# Nanobody variants against a Myroides Imm33 domain protein

The starting design is a nanobody (VHH) that sets all three of its CDR loops against an Imm33 domain-containing immunity protein from Myroides. All structures and binding changes described here are computed predictions, not laboratory observations.

Target: MNQNNNNNIPAEKNLVGDIGFCLASGKIMILGEKVDYMYREEPNSDTDSGWRFLSNTEDEEYLDNPENSQIYSVNAVAHNDMAIIPYLKSPVGSELVRVEGTDEFEALD

Starting design: QLQLVESGGGLVQAGGSMRLSCAASRNVRAGFTGWHRQAPGKQRELVAKILVRSTIYADSVKGRFTISRDNTKNTVYLQMNSLKVEDTAVYYCAAVPPFDSDTYWGQGTQVTVSS

This is the structural model for those sequences.
């Protein structure tokens, strides 16, 4: 362990295994809002998990601006909101919405 | 590319009802989907929009119009009740998918409310 690096940021713990990358709203990753809606679509690449994460506080203008949506590791999203972790093995096509006031998600009809 | 096709418009008597449909060429469950309208000589205005958990209506249609979605058919509906002559307009479906830089519009369907 390198003691000279007391002010180094520790490597982020892997909470999710080797699941890959995702798209997530800046409301979550920059502003720290919780994931409210998560859905899994066909991956765009070998490293894409297919997961997409929104806070449902995004308005139309926010969603229309590509700078407000970026690629992140799923692990990074999980560090912001650990409630997603039990659901990450859900299949492509899954849509889940947070039960208001809880850390549980339910399938969207 | 996302294509939106409106249907269901036509002529209706004041006080009547009509349902519009917006068929999407692919899944539009995420993001905003909604209806705008444009009367002759007026600017296009929001009528109703739906997100995963929420709906928003223009004040002029609250209590008379209902937006809904069928997630198995890639289709969004606008149920219009208690129609008024001032509801006469071309109605356009619009979608703003998340993680996409574009807003998509249909070609419009005419609704004409006669007195």
């Amino acid at each position: 362990m390198n003691q000279n690096n007391n002010n180094n940021i520790p490597a982020e713990k892997n909470l999710v295994g080797d699941i890959g990358f995702c798209l997530a709203s800046g409301k979550i990753m920059i502003l720290g809002e919780k994931v409210d809606y998560m859905y899994r679509e066909e991956p765009n690449s070998d490293t894409d998990s297919g997961w997409r994460f929104l806070s449902n506080t995004e308005d139309e203008e926010y969603l229309d601006n590509p700078e407000n949506s970026q690629i992140y590791s799923v692990n990074a999203v999980a560090h912001n909101d650990m409630a997603i972790i039990p659901y990450l093995k859900s299949p492509v096509g899954s849509e889940l919405v947070r039960v208001e006031g809880t850390d549980e998600f339910e399938a969207l009809d | 590319q996302l294509q939106l096709v409106e249907s269901g418009g036509g002529l209706v008597q004041a006080g009547g009802s009509m349902r519009l449909s917006c068929a999407a060429s692919r899944n539009v469950r995420a993001g905003f989907t909604g209806w705008h309208r444009q009367a002759p000589g007026k600017q296009r205005e929001l009528v109703a929009k739906i997100l995963v958990r929420s709906t928003i209506y223009a004040d002029s249609v609250k209590g008379r119009f209902t937006i809904s979605r069928d997630n198995t058919k890639n289709t969004v509906y606008l149920q219009m009740n208690s129609l008024k002559v001032e509801d006469t307009a071309v109605y356009y479906c619009a979608a703003v998918p998340p993680f996409d830089s574009d807003t998509y519009w249909g070609q419009g369907t005419q609704v004409t409310v006669s007195s």

Numbering runs sequentially along each chain, not by an antibody scheme. In CDR1, R29 forms a salt bridge with target E95, A30 rests against target Y37 and Y39, and F32 lies along target D59, E60 and L63. In CDR2, K49 pairs with target E60, V52 meets target Y37, and R53 pairs with target D36. In CDR3, V96 touches target E60, P98 touches target L54, and F99 sits among target L23, A24, R52, L54 and S69.

Each variant is built on the running best, initially this design. Mutations always name binder residues.

## Contacts across the three loops

R53M/S101R/T103N replaces an arginine that bridges to target D36, leans on V97 and hydrogen-bonds to the R98 backbone. Binder S101 has no stable partner, and T103 grazes target D64. Following these mutations, the target is predicted to be bound worse than by the running best. The variant cannot be placed reliably, but losing the arginine's polar contacts is a plausible cost.

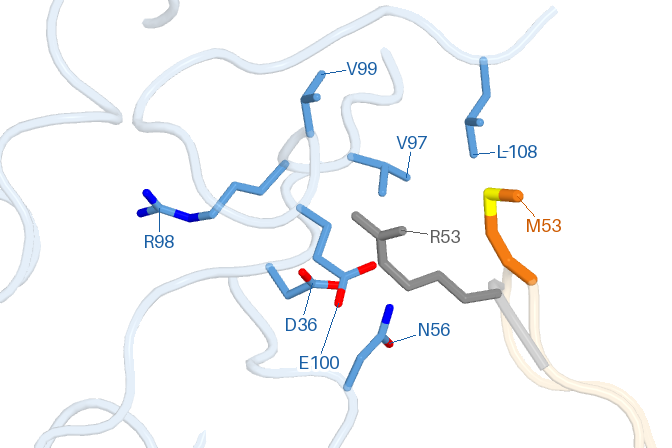
R53M near target D36, V97 and R98, with the old side chain gray, the new one orange and target residues blue. Only one of the repeated predictions is pictured each time, with dashes for its possible hydrogen bonds; the text follows the consensus of the predictions, so the two can differ.

K49H/F99D changes the lysine paired with target E60 and the phenylalanine seated by target L23, A24 and L54. If tested, it should come out far behind the running best. Its binding geometry is uncertain. A carboxylate likely suits that largely nonpolar pocket poorly, and mostly neutral histidine is a weak substitute in a salt bridge.

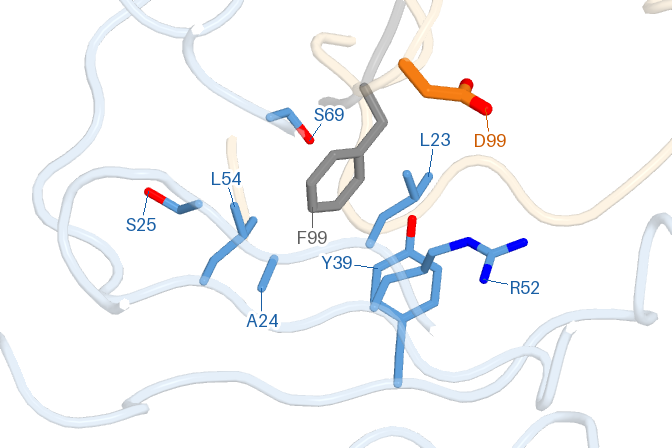
F99D among target L23, A24, R52, L54 and S69.

A30F/G31F enlarges the alanine against target Y37 and Y39 and the glycine that brushes target L63. For the binder carrying both, the computed association is disfavored relative to the running best. No dependable pose emerges; two adjacent rings may be too bulky here.

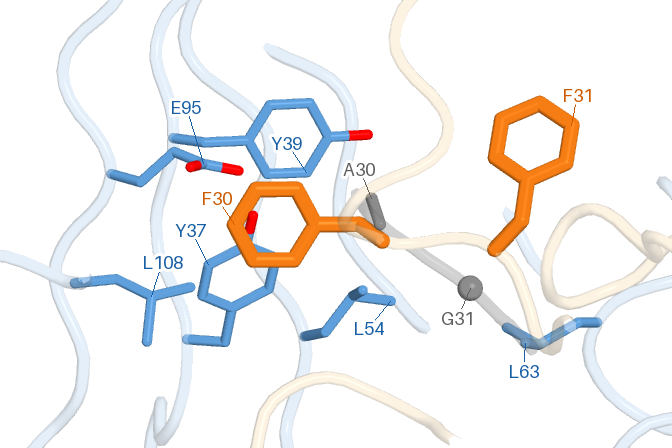
A30F/G31F laid onto the earlier design's pose, near target Y37, Y39 and L63.

F99M/D100W alters the ring in the target's L23/L54 pocket and an aspartate that skims target L63. Incorporating the pair is expected to reduce affinity sharply. The new contacts are unresolved. Flexible methionine may fill the pocket less well than a flat ring, though the tryptophan could also interfere.

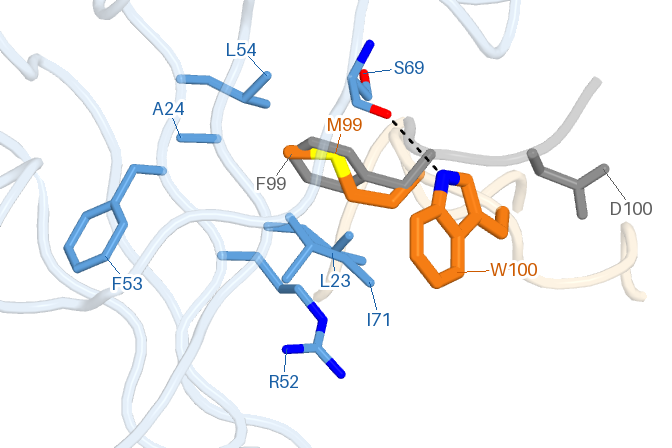
F99M/D100W near target L23, R52, L54 and S69.

G31M/F99I/S101H changes the same ring, the glycine near target L63 and a serine with no lasting contact. The combination is predicted to impair binding severely. Without a trustworthy pose, one inference is that branched isoleucine supplies hydrophobicity in an unsuitable shape.

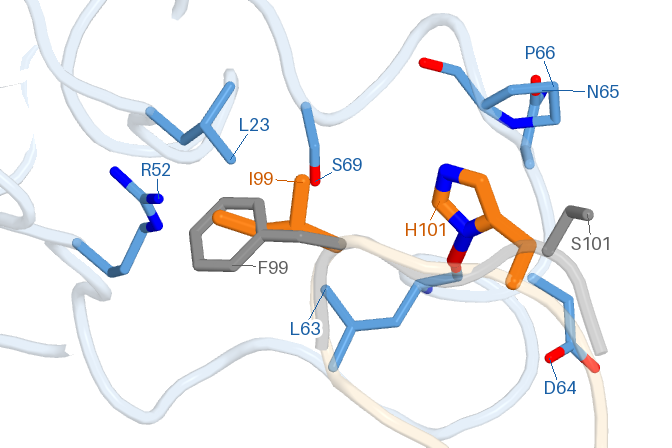
F99I and S101H near target L23, R52, P66 and S69.

V52M/R53K replaces the valine on target Y37 and the arginine linking target D36 and R98. Following this pair, the target is expected to be bound worse than by the running best. The arrangement is unclear. Lysine keeps the charge but may not reproduce arginine's hydrogen bonds, and methionine may crowd its surroundings.

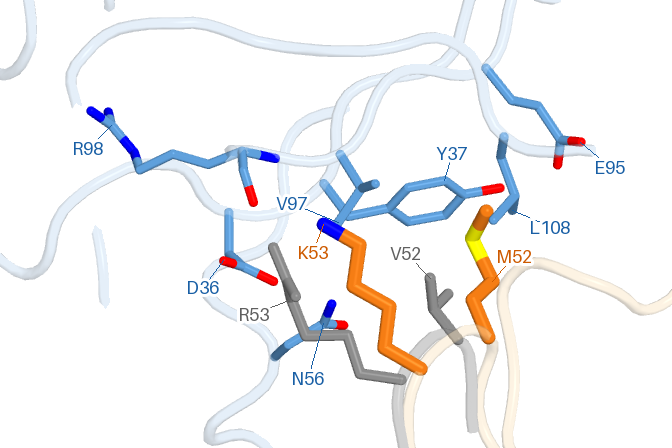
V52M/R53K laid onto the earlier design's pose, near target D36, Y37 and R98.

## CDR1 and the L23/L54 pocket of the target

A30P changes only the alanine against target Y37 and Y39. If tested, it should come out ahead, and it becomes the running best. P30 contacts target Y37 and L108. Binder R29 shifts its packing from target E95 to Y39, binder V52 reaches target V97, and framework R69 gains a salt bridge to target E95, while binder F32 leaves target D59 and E60. Proline may steady the loop while adding compact nonpolar surface.

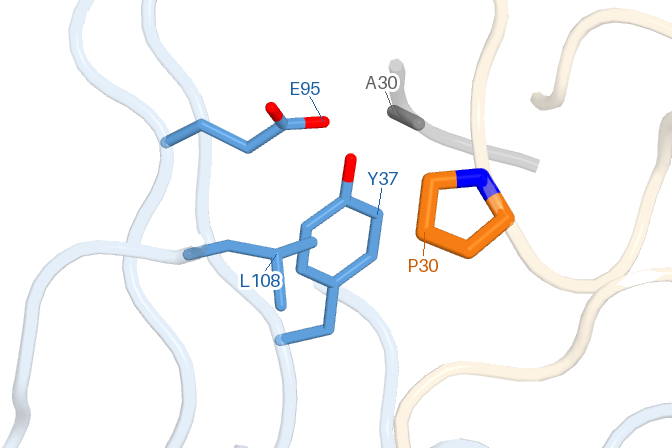
A30P near target Y37, E95 and L108, with the old binder laid onto the new pose.

R29Y replaces the arginine that now lies on target Y39 and still pairs with target E95. For this binder, the predicted association is strongly disfavored relative to the running best. No clear placement results. Tyrosine cannot form the salt bridge, and its rigid ring may also be hard to accommodate.

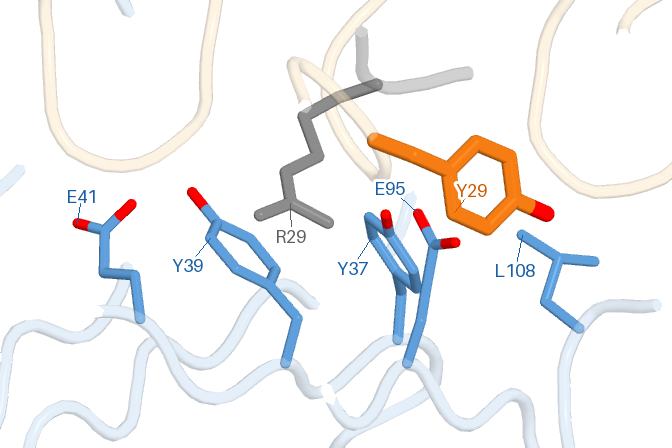
R29Y laid onto the earlier design's pose, near target Y39 and E95.

R53N/F99H changes the pocket phenylalanine and the arginine now engaging target D36, E100 and the R98 backbone. Incorporating both is predicted to reduce affinity greatly. The contacts cannot be assigned, but lost charge pairing and a smaller, more polar ring could each contribute.

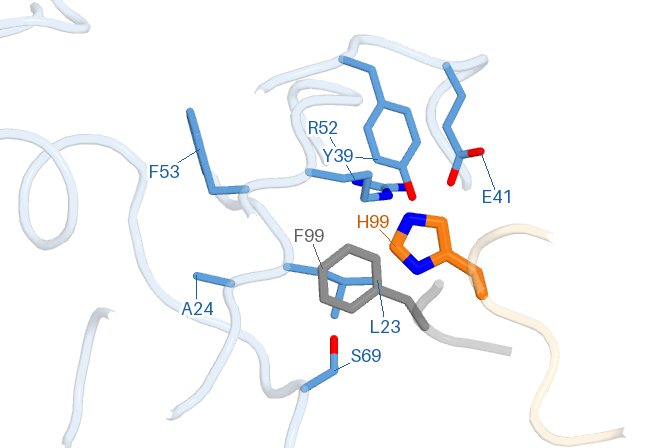
F99H near target L23, A24, R52 and S69.

F99Y adds just a hydroxyl to the ring surrounded by target L23, A24, R52, L54 and S69. It is expected to impair binding severely. Although the pose is uncertain, this isolated mutation suggests that the pocket has little tolerance for extra length or polarity at the ring's tip.

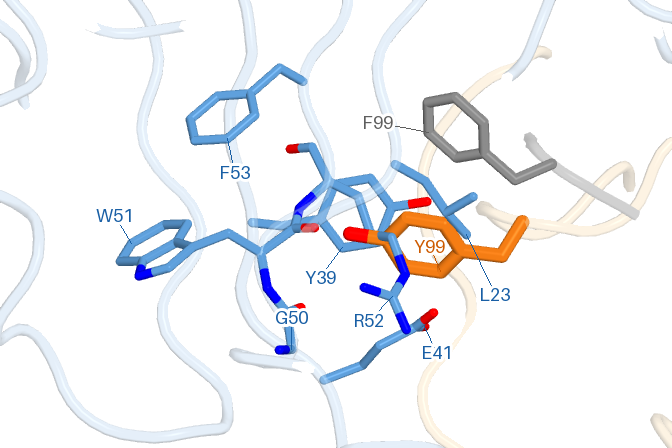
F99Y laid onto the earlier design's pose, near target L23, Y39, R52 and F53.

P30S/F32L/F99P replaces the proline on target Y37 and L108, the ring now on target L54 and L63, and the pocket ring. Following these mutations, the target is expected to be bound far worse than by the running best. The complex is poorly defined, and all three positions plausibly give up nonpolar packing.

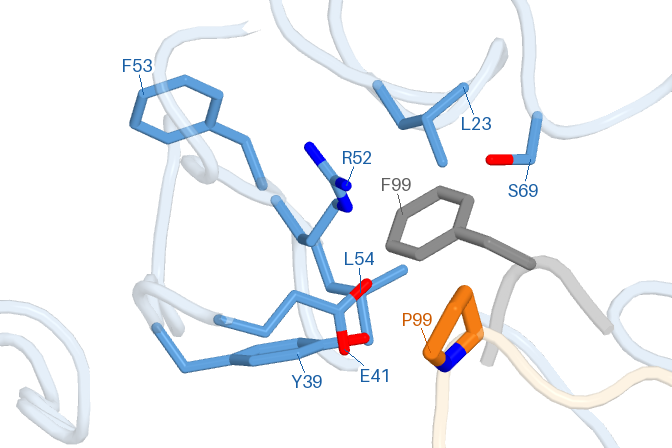
F99P near target L23, R52, L54 and S69.

R29L removes the arginine contacting target Y39 and E95. If tested, it should come out behind the running best. L29 finds no stable partner. Binder P30 regains target Y39 and binder F32 regains target D59 and E60, but binder V52 leaves target N56 and binder N71 loses a hydrogen bond to target E95. Together with R29Y, this points to a need for arginine's charge and reach.

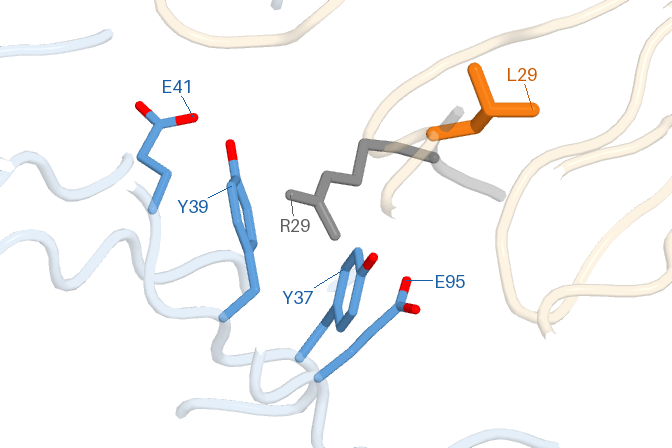
R29L near target Y37, Y39, E41 and E95.

## Loop flanks and the edge by target D64

I56D/P97L/D102E changes three residues that have no persistent contact with the target. For the binder carrying them, the computed association is strongly favored, making this the running best. E102 only grazes target D64, while D56 and L97 remain unengaged. Binder N27 gains a hydrogen bond to target E95, binder R29 moves from target Y39 to L108, and binder P30 picks up target Y39. Binder V52 loses target N56 and V97. These contacts do not explain so large a gain; altered loop conformation might.

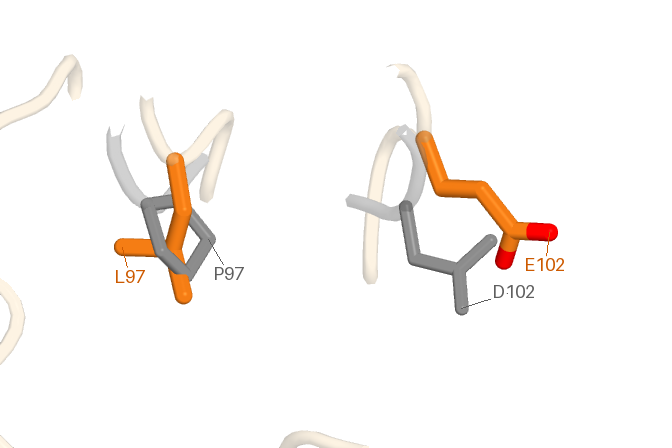
D102E and P97L, with no target residue close enough to be drawn.

G31Y/E102P replaces a glycine currently without a stable contact and the glutamate at the edge of target D64. Incorporating them is expected to reduce affinity sharply. Neither new residue engages the target; binder F99 adds target S25, and binder V96 loses target L63. These small shifts explain little, but both mutations restrict the backbone and may strain the loops.

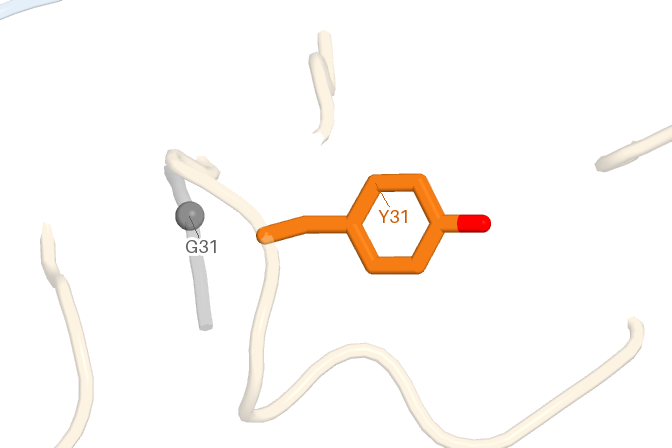
G31Y, with no target residue near enough to be drawn.

L51S/E102R changes an unengaged leucine and that same glutamate beside target D64. The pair is predicted to improve binding and is carried forward as the running best. R102 makes a backbone hydrogen bond with target D64. Binder R29 adds packing against target E95, while binder R53 loses target V97. A positive charge likely suits this acidic edge, although L51S may share the credit.

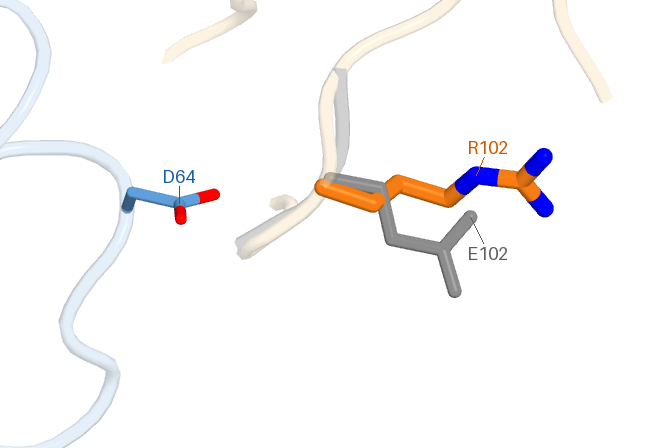
E102R beside target D64.

## Around target E95, Y37 and P66

R29S/S101R/R102N replaces the arginine holding target E95, L108 and the D109 backbone, the serine now on target P66, and the arginine at target D64. Following these mutations, the target is predicted to be bound worse than by the running best. S29 only brushes target Y37, E95 and L108, R101 keeps target P66, and N102 disengages. Binder V52 gains target V97 and L108, binder N71 also reaches L108, and binder V96 loses target L63. The added packing apparently cannot offset the lost polar bonds.

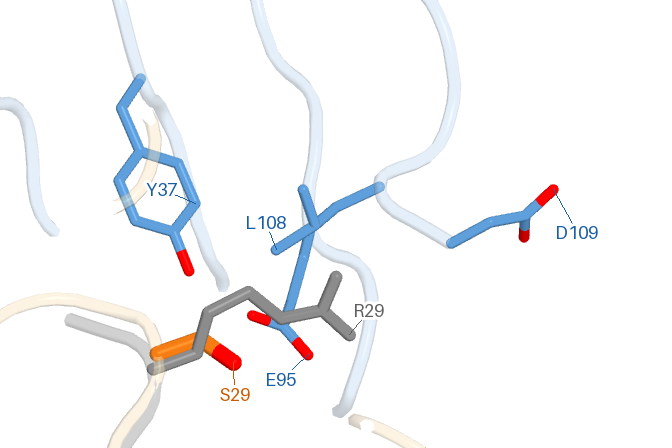
R29S near target Y37, E95, L108 and D109.

V52M/S101R/R102N combines the same changes at target P66 and D64 with replacement of the valine on target Y37. If tested, it should come out far behind the running best. M52 spreads over target Y37, N56, V97 and L108, R101 stays on target P66, and N102 loses the hydrogen bond. Broader contact need not mean a better fit: methionine may be strained here, though it is never tried alone.

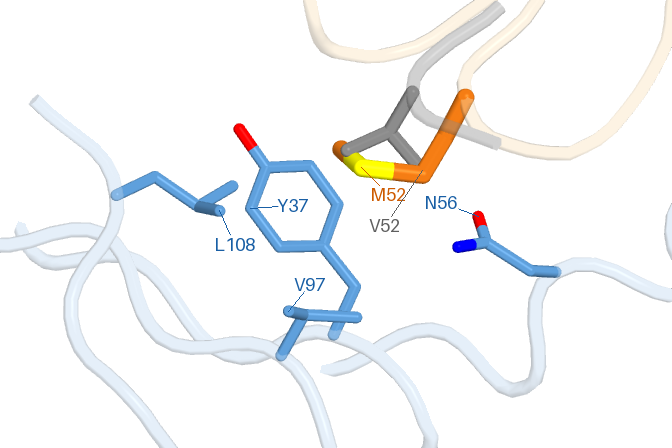
V52M near target Y37, N56, V97 and L108.

F99Y/S101K changes the pocket ring and the serine against target P66. For this binder, the modelled association is strongly disfavored relative to the running best. Y99 keeps the pocket contacts and hydrogen-bonds to the backbones of target S25 and F53. K101 retains target P66, but binder R29 loses its bond to target D109. Given the result for F99Y alone, the new bonds may not repay the cost of burying a hydroxyl.

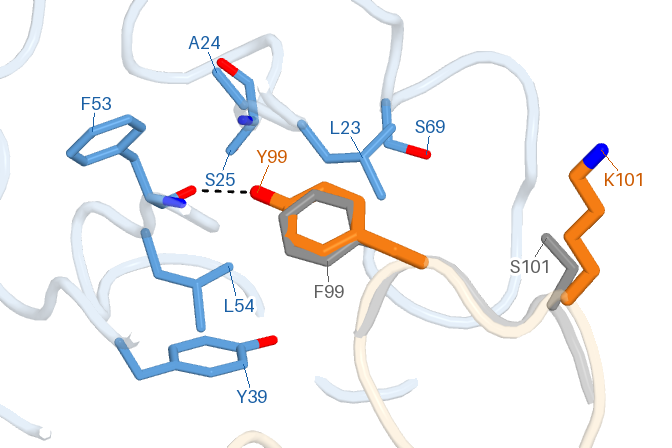
F99Y/S101K near target L23, S25, F53 and L54.

R29S/G31D/S101I replaces the arginine paired with target E95, the glycine skimming target L63 and the serine on target P66. It is predicted to impair binding severely. No reliable geometry is available, but removing a cation and adding an anion is likely unfavorable against such an acidic surface.

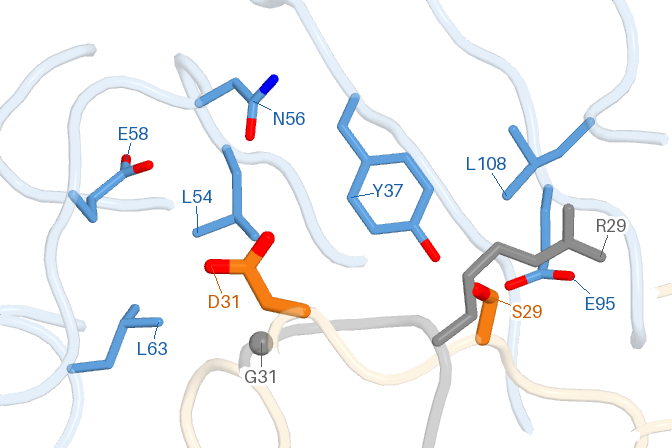
R29S and G31D near target Y37, E58, L63 and E95.

## What the target wants from a binder

The overall best carries A30P/L51S/I56D/P97L/D102R relative to the start. It has a confidently modelled interface and is predicted to bind far better than the starting design.

Final design: QLQLVESGGGLVQAGGSMRLSCAASRNVRPGFTGWHRQAPGKQRELVAKISVRSTDYADSVKGRFTISRDNTKNTVYLQMNSLKVEDTAVYYCAAVLPFDSRTYWGQGTQVTVSS

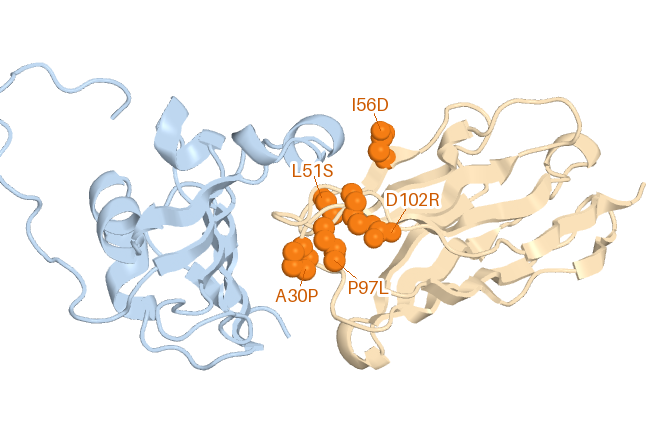
The whole final complex, with the target pale blue, the binder pale orange and side chains that differ from the start as orange spheres.

The predictions favor nonpolar packing bordered by positive charge. Binder position 99 wants phenylalanine in the target's L23/L54 pocket, and position 30 favors compact proline against target Y37 and Y39. Binder F32, V96 and P98 cover target L63, while V52 rests on target Y37, although these positions are not probed individually.

Around them, arginine is favored at binder position 29, facing target E95. Binder K49, R53 and R102 meet target E60, D36 and D64 respectively, with support only from combined mutations. The same caution applies to binder S51, D56 and L97, which may act indirectly.

The predictions argue against replacing binder F99, even with tyrosine, and against removing the basic residues that face target acids. Less certainly, they disfavor enlarging binder G31, a bulky ring at position 30 and methionine at position 52, even where a larger side chain would touch more of the target.